# An antibody Fv against a bacterial dodecin domain

The binder covers a surface of a bacterial dodecin domain-containing protein made up of neighboring β-strands, one face of a helix and the adjoining loops. Nonpolar side chains lie there among charged ones and exposed backbone groups. No experimental measurements enter this account: structures and binding effects alike are computational predictions.

Target sequence: MSVAKVIEISSESAKSFEDAVNSGIQQASKTVHGIRSAWVNGQQAIVDKDRVTRYRVDMKVSFVVD

Starting Fv: VH: QVQLVQSGAEVKKPGSSVKVSCKASGGSIEYLLISWVRQAPGQGLEWMGWIILIAERTNYAQKFQGRVIITADESSNTAYMELNSLKSEDTAVYYCAKNSFPGYSLKDYNFNGLLDIWGQGTMVTVSS VL: DIVLTQTPLSLPVSLGDQASISCRSSQSLLLSNGFIDLHWYLQKPGQSPKLLIYKASERYSGVPDRFSGSGSGTDFTLKISRVEAEDLGVYFCSQSLEDGRVTFGAGTKLELK

Predicted starting complex, target first:
């Protein structure tokens, strides 16, 4: 029987918000198996010297444990 | 702020086992990624493994595979490291450490092994 | 496992000196998202290690700006612009690129001449 569970993660990318989502899930999968979906709770652009330098997302990641 | 408090020093005989505890406060052990790291006297740091209880997963360094058991108990908010078949070479300080933002689960997951909060250490001496 | 090689293993200094510590990785520590999985810890005598620098160059909360980290790929450096007594201890670099499995450099002992 599968049990659906949720964790909250934060992920950053130097490239884009889309990459922050993808890389965040990829990194989470190294410790959390069975990831099914992620809900993006927030997006934050990190600014340095008047330029966006990093893209941050906060996510709720749903997974199942068999 | 999450804090990790470990059990007291232990003296053990070769061939026996030790179980060191690591009690969390300021956050739930269920959502923490907890690593165990040891340091023999005068030596460097040696990672032993990690646990993430909510995902029901552990990962062990190959050197300790088969001798180490890492567990956690949500009801007592405590992680444990048990090392079996002790030898004199296992004399060391054993640390637990976590990678989570206080009050939240697994914040900043890009850095799974980033150890931002450490327990005070538990000296385990193995002698006959 | 990824090997981290620190040099020097011992670094005698006088207070006020600039100090530089090297960490070399057997593999690139660059993540696909553009960040670097290389971190520095300081262990003062009789204490647990404490996080000092993460992502090669980011100072952890409360770390004085005399500490700076740099490097990319496989070669990394920690610098202390003016060594103070509270900076003495052992510095470790670390990485966790493969499934959160942590390896440490052997350590660099910063000590008085």
């Amino acid at each position: 029987m599968s049990v659906a569970k949720v964790i909250e993660i934060s992920s950053e990318s130097a490239k884009s918000f889309e990459d922050a989502v993808n890389s965040g899930i990829q990194q989470a999968s190294k410790t959390v198996h069975g990831i099914r979906s992620a809900w993006v709770n927030g997006q934050q652009a990190i600014v340095d010297k008047d330029r966006v330098t990093r893209y941050r997302v906060d996510m709720k990641v749903s997974f199942v444990v068999d | 702020q999450v804090q990790l408090v470990q059990s007291g020093a232990e003296v053990k005989k070769p061939g026996s086992s030790v179980k060191v505890s690591c009690k969390a406060s300021g956050g739930s052990i269920e959502y923490l990624l907890i690593s165990w790291v040891r340091q023999a006297p005068g030596q460097g740091l040696e990672w032993m493994g990690w646990i993430i209880l909510i995902a029901e997963r552990t990962n062990y360094a190959q050197k300790f595979q088969g001798r180490v058991i890492i567990t956690a108990d949500e009801s007592s908010n405590t992680a444990y490291m048990e090392l079996n078949s002790l030898k004199s070479e296992d004399t060391a300080v054993y640390y637990c450490a976590k990678n989570s933002f206080p009050g939240y689960s697994l914040k900043d997951y890009n850095f799974n092994g980033l150890l931002d909060i450490w327990g005070q250490g538990t000296m385990v001496t193995v002698s006959s | 496992d990824i090997v981290l090689t620190q040099t020097p293993l011992s670094l005698p200094v006088s207070l006020g000196d600039q100090a530089s510590i090297s960490c070399r990785s057997s593999q690139s520590l660059l993540l696909s998202n553009g960040f670097i999985d290389l971190h520095w810890y300081l262990q003062k005598p009789g204490q647990s290690p404490k996080l000092l620098i993460y992502k090669a160059s980011e100072r952890y909360s409360g770390v004085p700006d005399r500490f700076s980290g740099s490097g990319s790929g496989t070669d990394f450096t920690l610098k202390i612009s003016r060594v103070e007594a509270e900076d003495l201890g052992v510095y470790f670099c670390s990485q966790s690129l493969e499934d959160g499995r942590v390896t440490f450099g052997a350590g660099t002992k910063l000590e008085l001449k």

Numbering runs sequentially along each chain, without an antibody numbering scheme. At the outset, heavy-chain CDR-H2 covers target Lys5, Ile7, Phe63 and the stretch from Lys30 to His33. CDR-H3 reaches both strands and helix, while light-chain CDR-L1 lies near target Glu12 and Ser13. Each step is compared with the parent, the best design up to that point.

## 1. Heavy-chain Y109H

This edit is predicted to be neutral. In CDR-H3, Tyr109 rests against target Ile9 and Ala28 and shares a backbone hydrogen bond with Ser10. The smaller, more polar histidine holds no lasting contact, but heavy-chain Phe101 gains one with target Ile7, which may compensate. The parent stays.

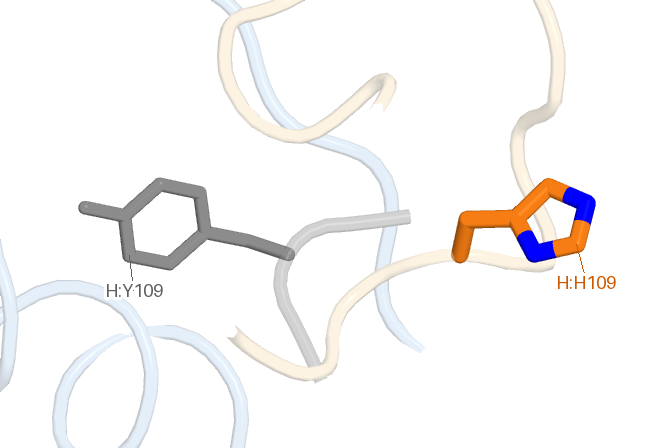
Heavy-chain Y109H, with the old binder overlaid on the new pose, has its old side chain in gray and the new in orange; target residues, blue in these close-ups, are too distant to appear. The close-ups each come from a single predicted structure, whose polar contacts are dashed; the text counts only contacts that most of the models share.

## 2. Heavy-chain Y109L + light-chain F35Y

The pair ranks level with the parent and is not kept. Leu109 gives up the tyrosine's contacts, and heavy-chain Asn110 loses its hydrogen bond to target Ser11. In CDR-L1, Phe35 lies against target Glu12, Ser13 and Arg54, whereas Tyr35 touches only Glu12 but adds a hydrogen bond to it. Gains and losses may cancel.

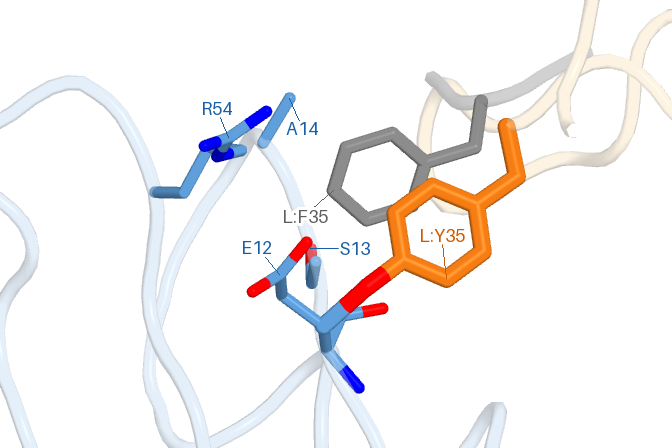
Light-chain F35Y is shown with target Glu12, Ser13, Ala14 and Arg54.

## 3. Heavy-chain I52F + G113Y

These edits are predicted to boost binding greatly, and the design becomes the parent. In CDR-H2, Ile52 only grazes target Thr31 and Val32, while the larger Phe52 packs against Val32. In CDR-H3, Gly113 has no stable contact, but Tyr113 lies across target Gln27, Lys30 and Thr31, hydrogen-bonding to Thr31 and the Gln27 backbone. Tyrosine plausibly suits this helix face because it offers both a flat ring and a polar tip.

Other CDR-H3 contacts rearrange: Phe101 gains target Ile7, Phe111 gains Ile9, Tyr109 trades Ile9 for Arg56, and Asn110 lets go of Ser11. This step cannot divide the credit between the two edits.

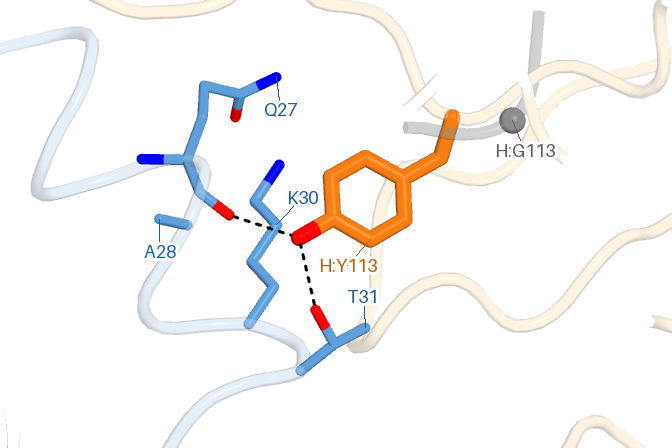
Heavy-chain G113Y is shown with target Gln27, Ala28, Lys30 and Thr31.

## 4. Heavy-chain Y109M

Methionine here ranks worse and is discarded. Tyr109 now packs against target Ser10, Glu12 and Arg56, whereas Met109 merely brushes Ser10. Heavy-chain Phe52 gains some packing, but Phe101 loses target Ile7 and Tyr113 loses its hold on Gln27. Since histidine and leucine are tolerated in the starting design, the tyrosine may matter more in the rearranged loop.

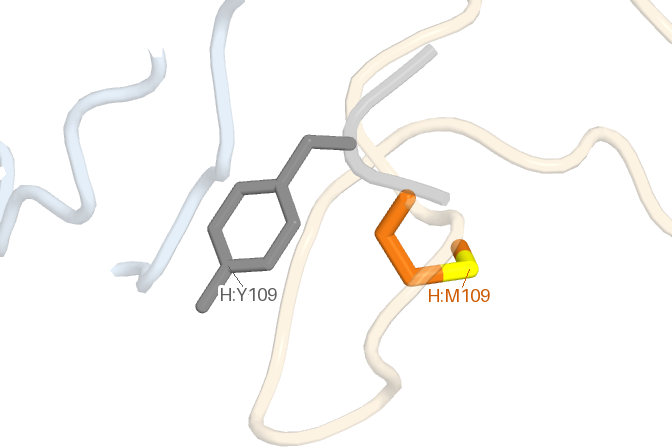
Heavy-chain Y109M is shown with the old binder overlaid on the new pose and no target residue near enough to draw.

## 5. Heavy-chain F52I + I54F

This combination is predicted to be strongly deleterious and is dropped. In the parent, Phe52 covers target Val32, while Ile54 fits against Lys5, Ile7 and Phe63 and makes a backbone hydrogen bond to Lys5. The variant cannot be placed reliably on the target, so its contacts are unknown. The starting design docks with Ile52, which suggests crowding by Phe54, although neither edit is tested alone.

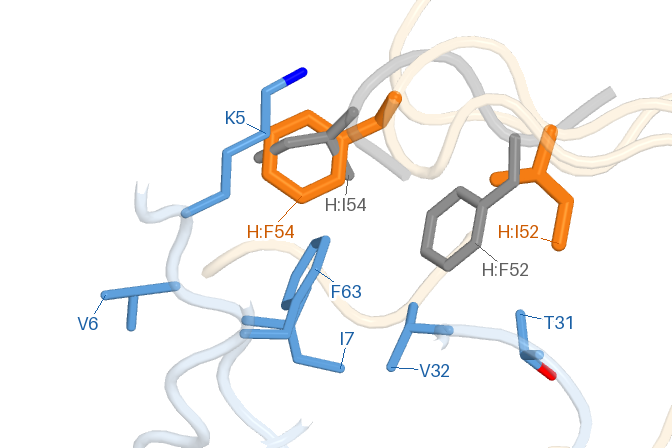
Heavy-chain F52I + I54F is shown with target Lys5, Val6, Ile7, Thr31, Val32 and Phe63.

## 6. Heavy-chain R57F

The edit is predicted to diminish binding, so Arg57 stays in CDR-H2. The arginine lies along target Thr31 and His33 and hydrogen-bonds to His33 and the Thr31 backbone. Phenylalanine preserves the packing but can make neither bond. Those polar links probably matter, and an added contact between heavy-chain Phe52 and target Thr31 does not make up for them.

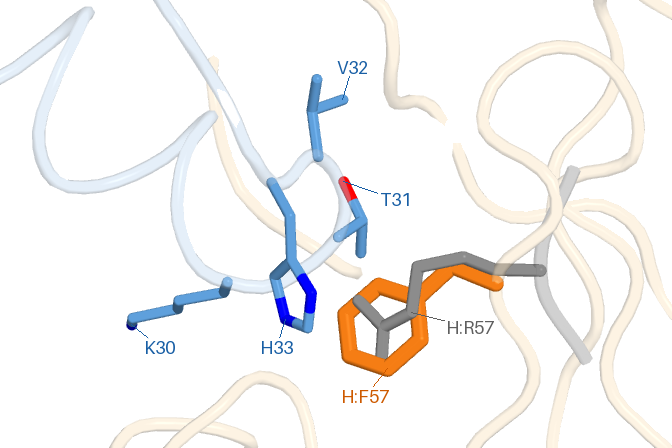
Heavy-chain R57F is shown with target Lys30, Thr31, Val32 and His33.

## 7. Heavy-chain Y113E

Glutamate ranks worse than tyrosine and is rejected. It might in principle pair with target Lys30, but it forms no persistent contact, and the tyrosine's packing and hydrogen bonds on the helix vanish. The pose shifts, and heavy-chain Phe101 comes away from target Ile7, Ile9 and Ala28. This single edit suggests that Tyr113 helps seat the rest of CDR-H3.

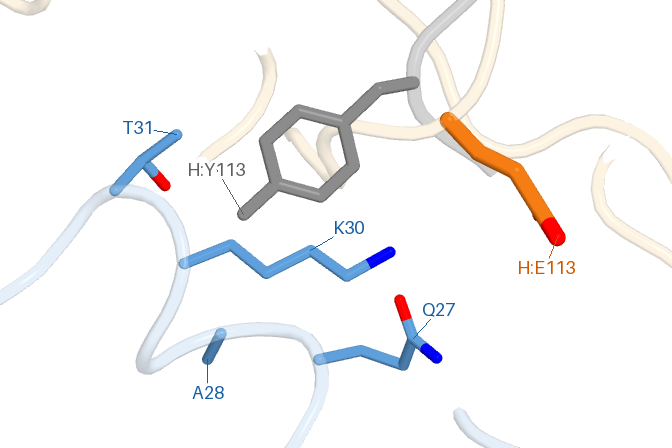
Heavy-chain Y113E is shown with target Gln27, Ala28, Lys30 and Thr31.

## 8. Heavy-chain P102R + light-chain S32R

Together these edits are predicted to be deleterious, and the parent stands. Pro102 in CDR-H3 skims target Glu8 and Ile9, and its replacement only skims Ile9, forming no salt bridge. Light-chain position 32 stays marginal to target Gln26 with either side chain. Meanwhile, heavy-chain Phe101 loses target Ala28 and Tyr113 loses its packing on Gln27. Removing the rigid proline may loosen the loop, but either arginine could be responsible.

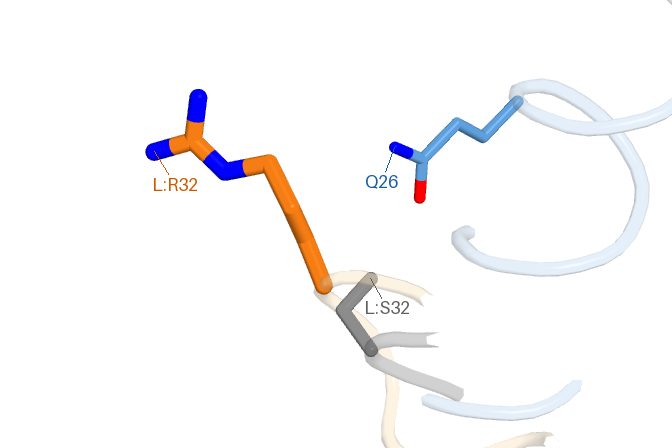
Light-chain S32R is shown beside target Gln26.

## 9. Light-chain G100A

This CDR-L3 edit is predicted to be beneficial and is carried forward in the new parent. Gly100 lightly touches target Lys30, and alanine adds only a faint contact with Thr31. In the heavy chain, Phe52 gains target Thr31 and Phe111 gains Ser23, but Phe101 loses Ile7 and Phe111 loses Ile9 and Ala28. These contacts do not clearly explain the gain. Alanine may help by restricting backbone flexibility.

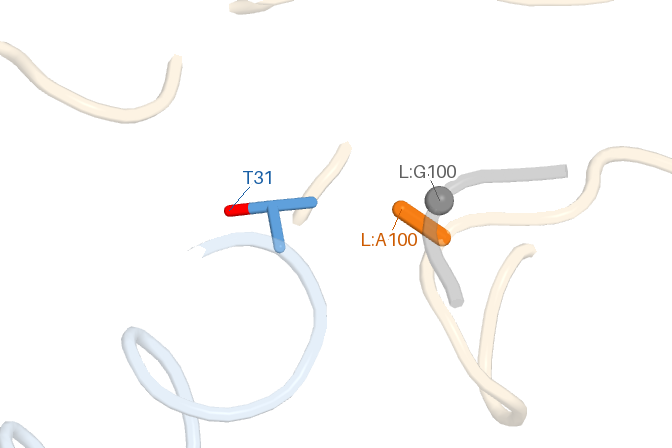
Light-chain G100A is shown beside target Thr31.

## 10. Heavy-chain Y109D + Y113G

The double edit ranks worse and is set aside. Asp109 keeps just a trace of the tyrosine's contact with target Ser10 and none with Arg56, while Gly113 no longer holds Gln27, Lys30 or Thr31. Heavy-chain Phe111 also releases target Ser23 and Gln27, although Asn110 and Asn112 find contacts with Ser11 and Gln27, respectively. Steps 4 and 7 suggest that losing either tyrosine could contribute.

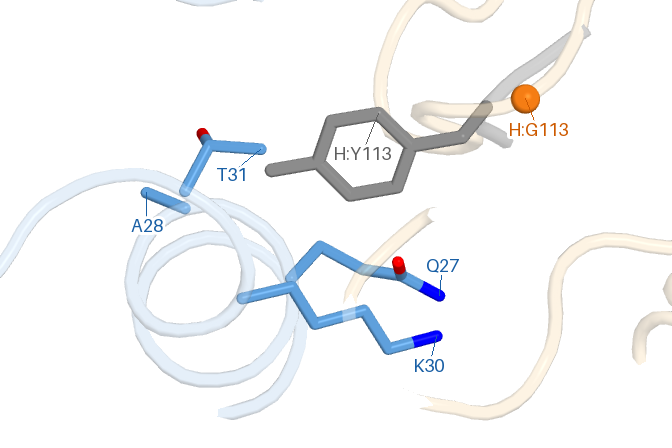
Heavy-chain Y113G is shown with target Gln27, Ala28, Lys30 and Thr31.

## 11. Light-chain S32G

Predicted binding is essentially unchanged, and serine is retained. In this parent, Ser32 hydrogen-bonds to target Gln26 and, through its backbone, to Lys15. Glycine keeps only the backbone bond, and the heavy chain loses packing against target Thr31 and Ser23. The serine hydroxyl appears dispensable, perhaps because water can replace it.

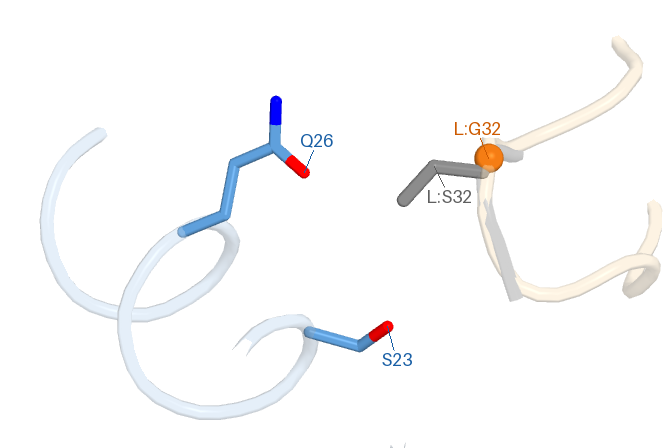
Light-chain S32G is shown with target Ser23 and Gln26.

## 12. Heavy-chain L106I

The change is predicted to be neutral and is not adopted. Leu106 in CDR-H3 makes a backbone hydrogen bond to target Arg56, whereas Ile106 packs against Asp58. The two isomers seem to offer contacts of similar worth.

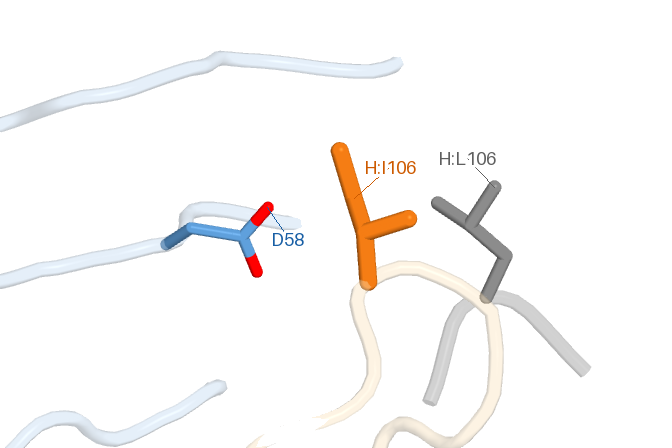
Heavy-chain L106I is shown near target Asp58, with the old binder overlaid on the new pose.

## 13. Heavy-chain N110G

Glycine ranks about the same, leaving the parent in place. Asn110 has only a glancing contact with target Ser10, and Gly110 an equally slight one with Glu12. Nearby, heavy-chain Phe101 regains target Ile7 and Phe111 exchanges Ser23 for Ala28. The asparagine apparently contributes little in this pose.

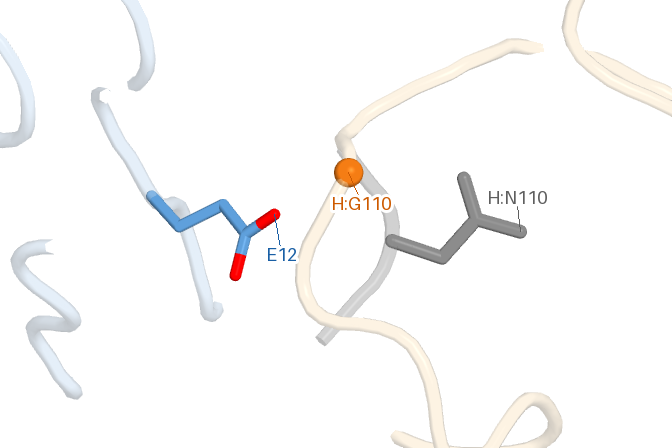
Heavy-chain N110G is shown beside target Glu12.

## 14. Heavy-chain L33F

This CDR-H1 edit is predicted to diminish binding and is not kept. Leu33 scarcely reaches target Thr31. Phe33 packs against it, but heavy-chain Phe52 and Arg57 both lose their own packing there. The bulky ring may be crowding an already occupied site.

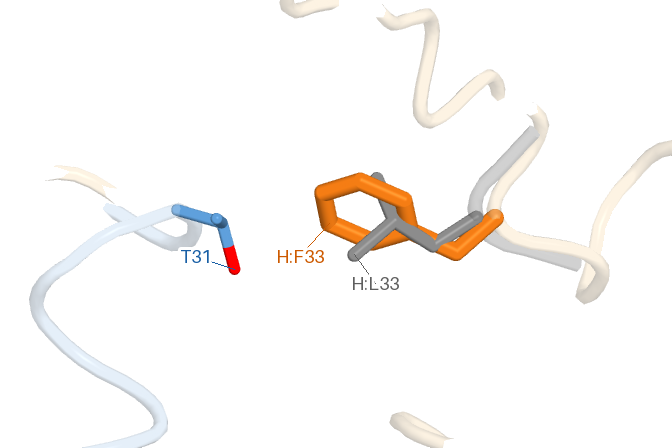
Heavy-chain L33F is shown beside target Thr31.

## 15. Heavy-chain L33Q

Glutamine is predicted to be neutral, so leucine remains. Gln33 turns the slight contact with target Thr31 into a hydrogen bond, while heavy-chain Phe52 and Arg57 again lose their packing on that residue. Those losses alone therefore cannot explain step 14. A flexible polar side chain may offset them where a rigid ring does not.

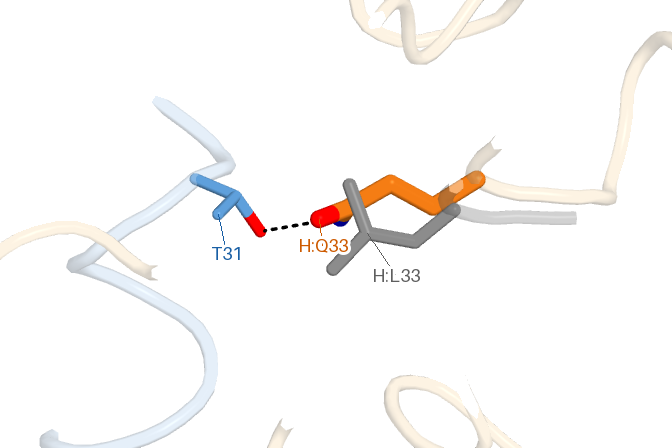
Heavy-chain L33Q is shown beside target Thr31.

## 16. Heavy-chain A55F + light-chain F35R

The pair ranks far worse and is rejected. In the parent, the small CDR-H2 residue Ala55 sits against target Val32, and light-chain Phe35 covers Glu12 and Ser13. No trustworthy pose emerges for the variant. Phe55 may be too large, or Arg35 may be repelled by target Arg54, but the two effects cannot be separated.

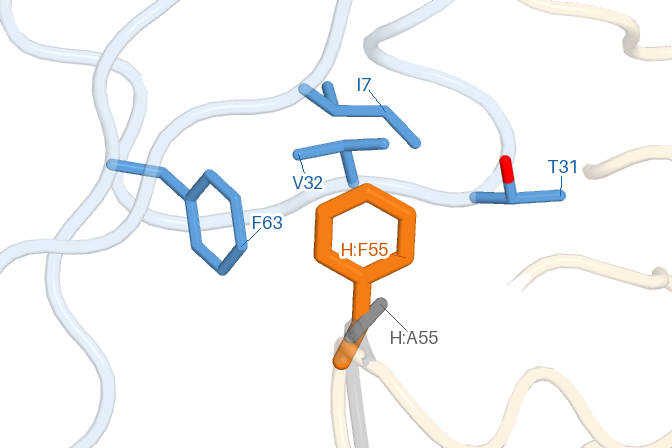
Heavy-chain A55F is shown with target Ile7, Thr31, Val32 and Phe63.

## What the target favors

The best design comes from step 9 and carries heavy-chain I52F + G113Y and light-chain G100A. It ranks far better than the start, and its interface is modelled with confidence.

Final Fv: VH: QVQLVQSGAEVKKPGSSVKVSCKASGGSIEYLLISWVRQAPGQGLEWMGWIFLIAERTNYAQKFQGRVIITADESSNTAYMELNSLKSEDTAVYYCAKNSFPGYSLKDYNFNYLLDIWGQGTMVTVSS VL: DIVLTQTPLSLPVSLGDQASISCRSSQSLLLSNGFIDLHWYLQKPGQSPKLLIYKASERYSGVPDRFSGSGSGTDFTLKISRVEAEDLGVYFCSQSLEDARVTFGAGTKLELK

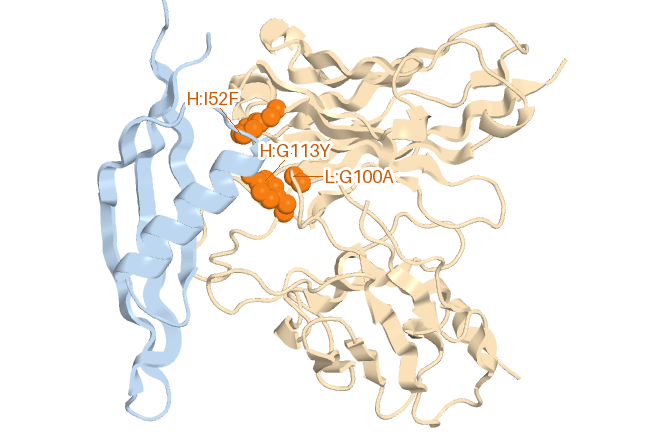
The final complex is shown with the target in pale blue, the binder in pale orange and the side chains that differ from the start as orange spheres.

The predictions favor aromatic packing with well-placed hydrogen bonds around target Gln27 to His33. Heavy-chain Tyr113 supplies both on the helix, Trp50 and Phe52 cover target Thr31 and Val32 between them, and Arg57 provides polar links that phenylalanine cannot. In CDR-H3, the rings of Phe101 and Phe111 lie between strand and helix, while Tyr109 against target Ser10 and Arg56 is preferred to methionine.

The favored design also keeps compact nonpolar residues at heavy-chain 54 and 55, a salt bridge from heavy-chain Glu56 to target Lys5, an aromatic ring at light-chain 35 and alanine at light-chain 100. Heavy-chain 106 and 110 and light-chain 32 tolerate the conservative or smaller replacements tried.

The predictions argue against replacing either heavy-chain Tyr113 or Arg57, and against phenylalanine at heavy-chain 33. Extra bulk at heavy-chain 54 or 55 and the added arginines also warrant caution, though that evidence comes only from paired edits.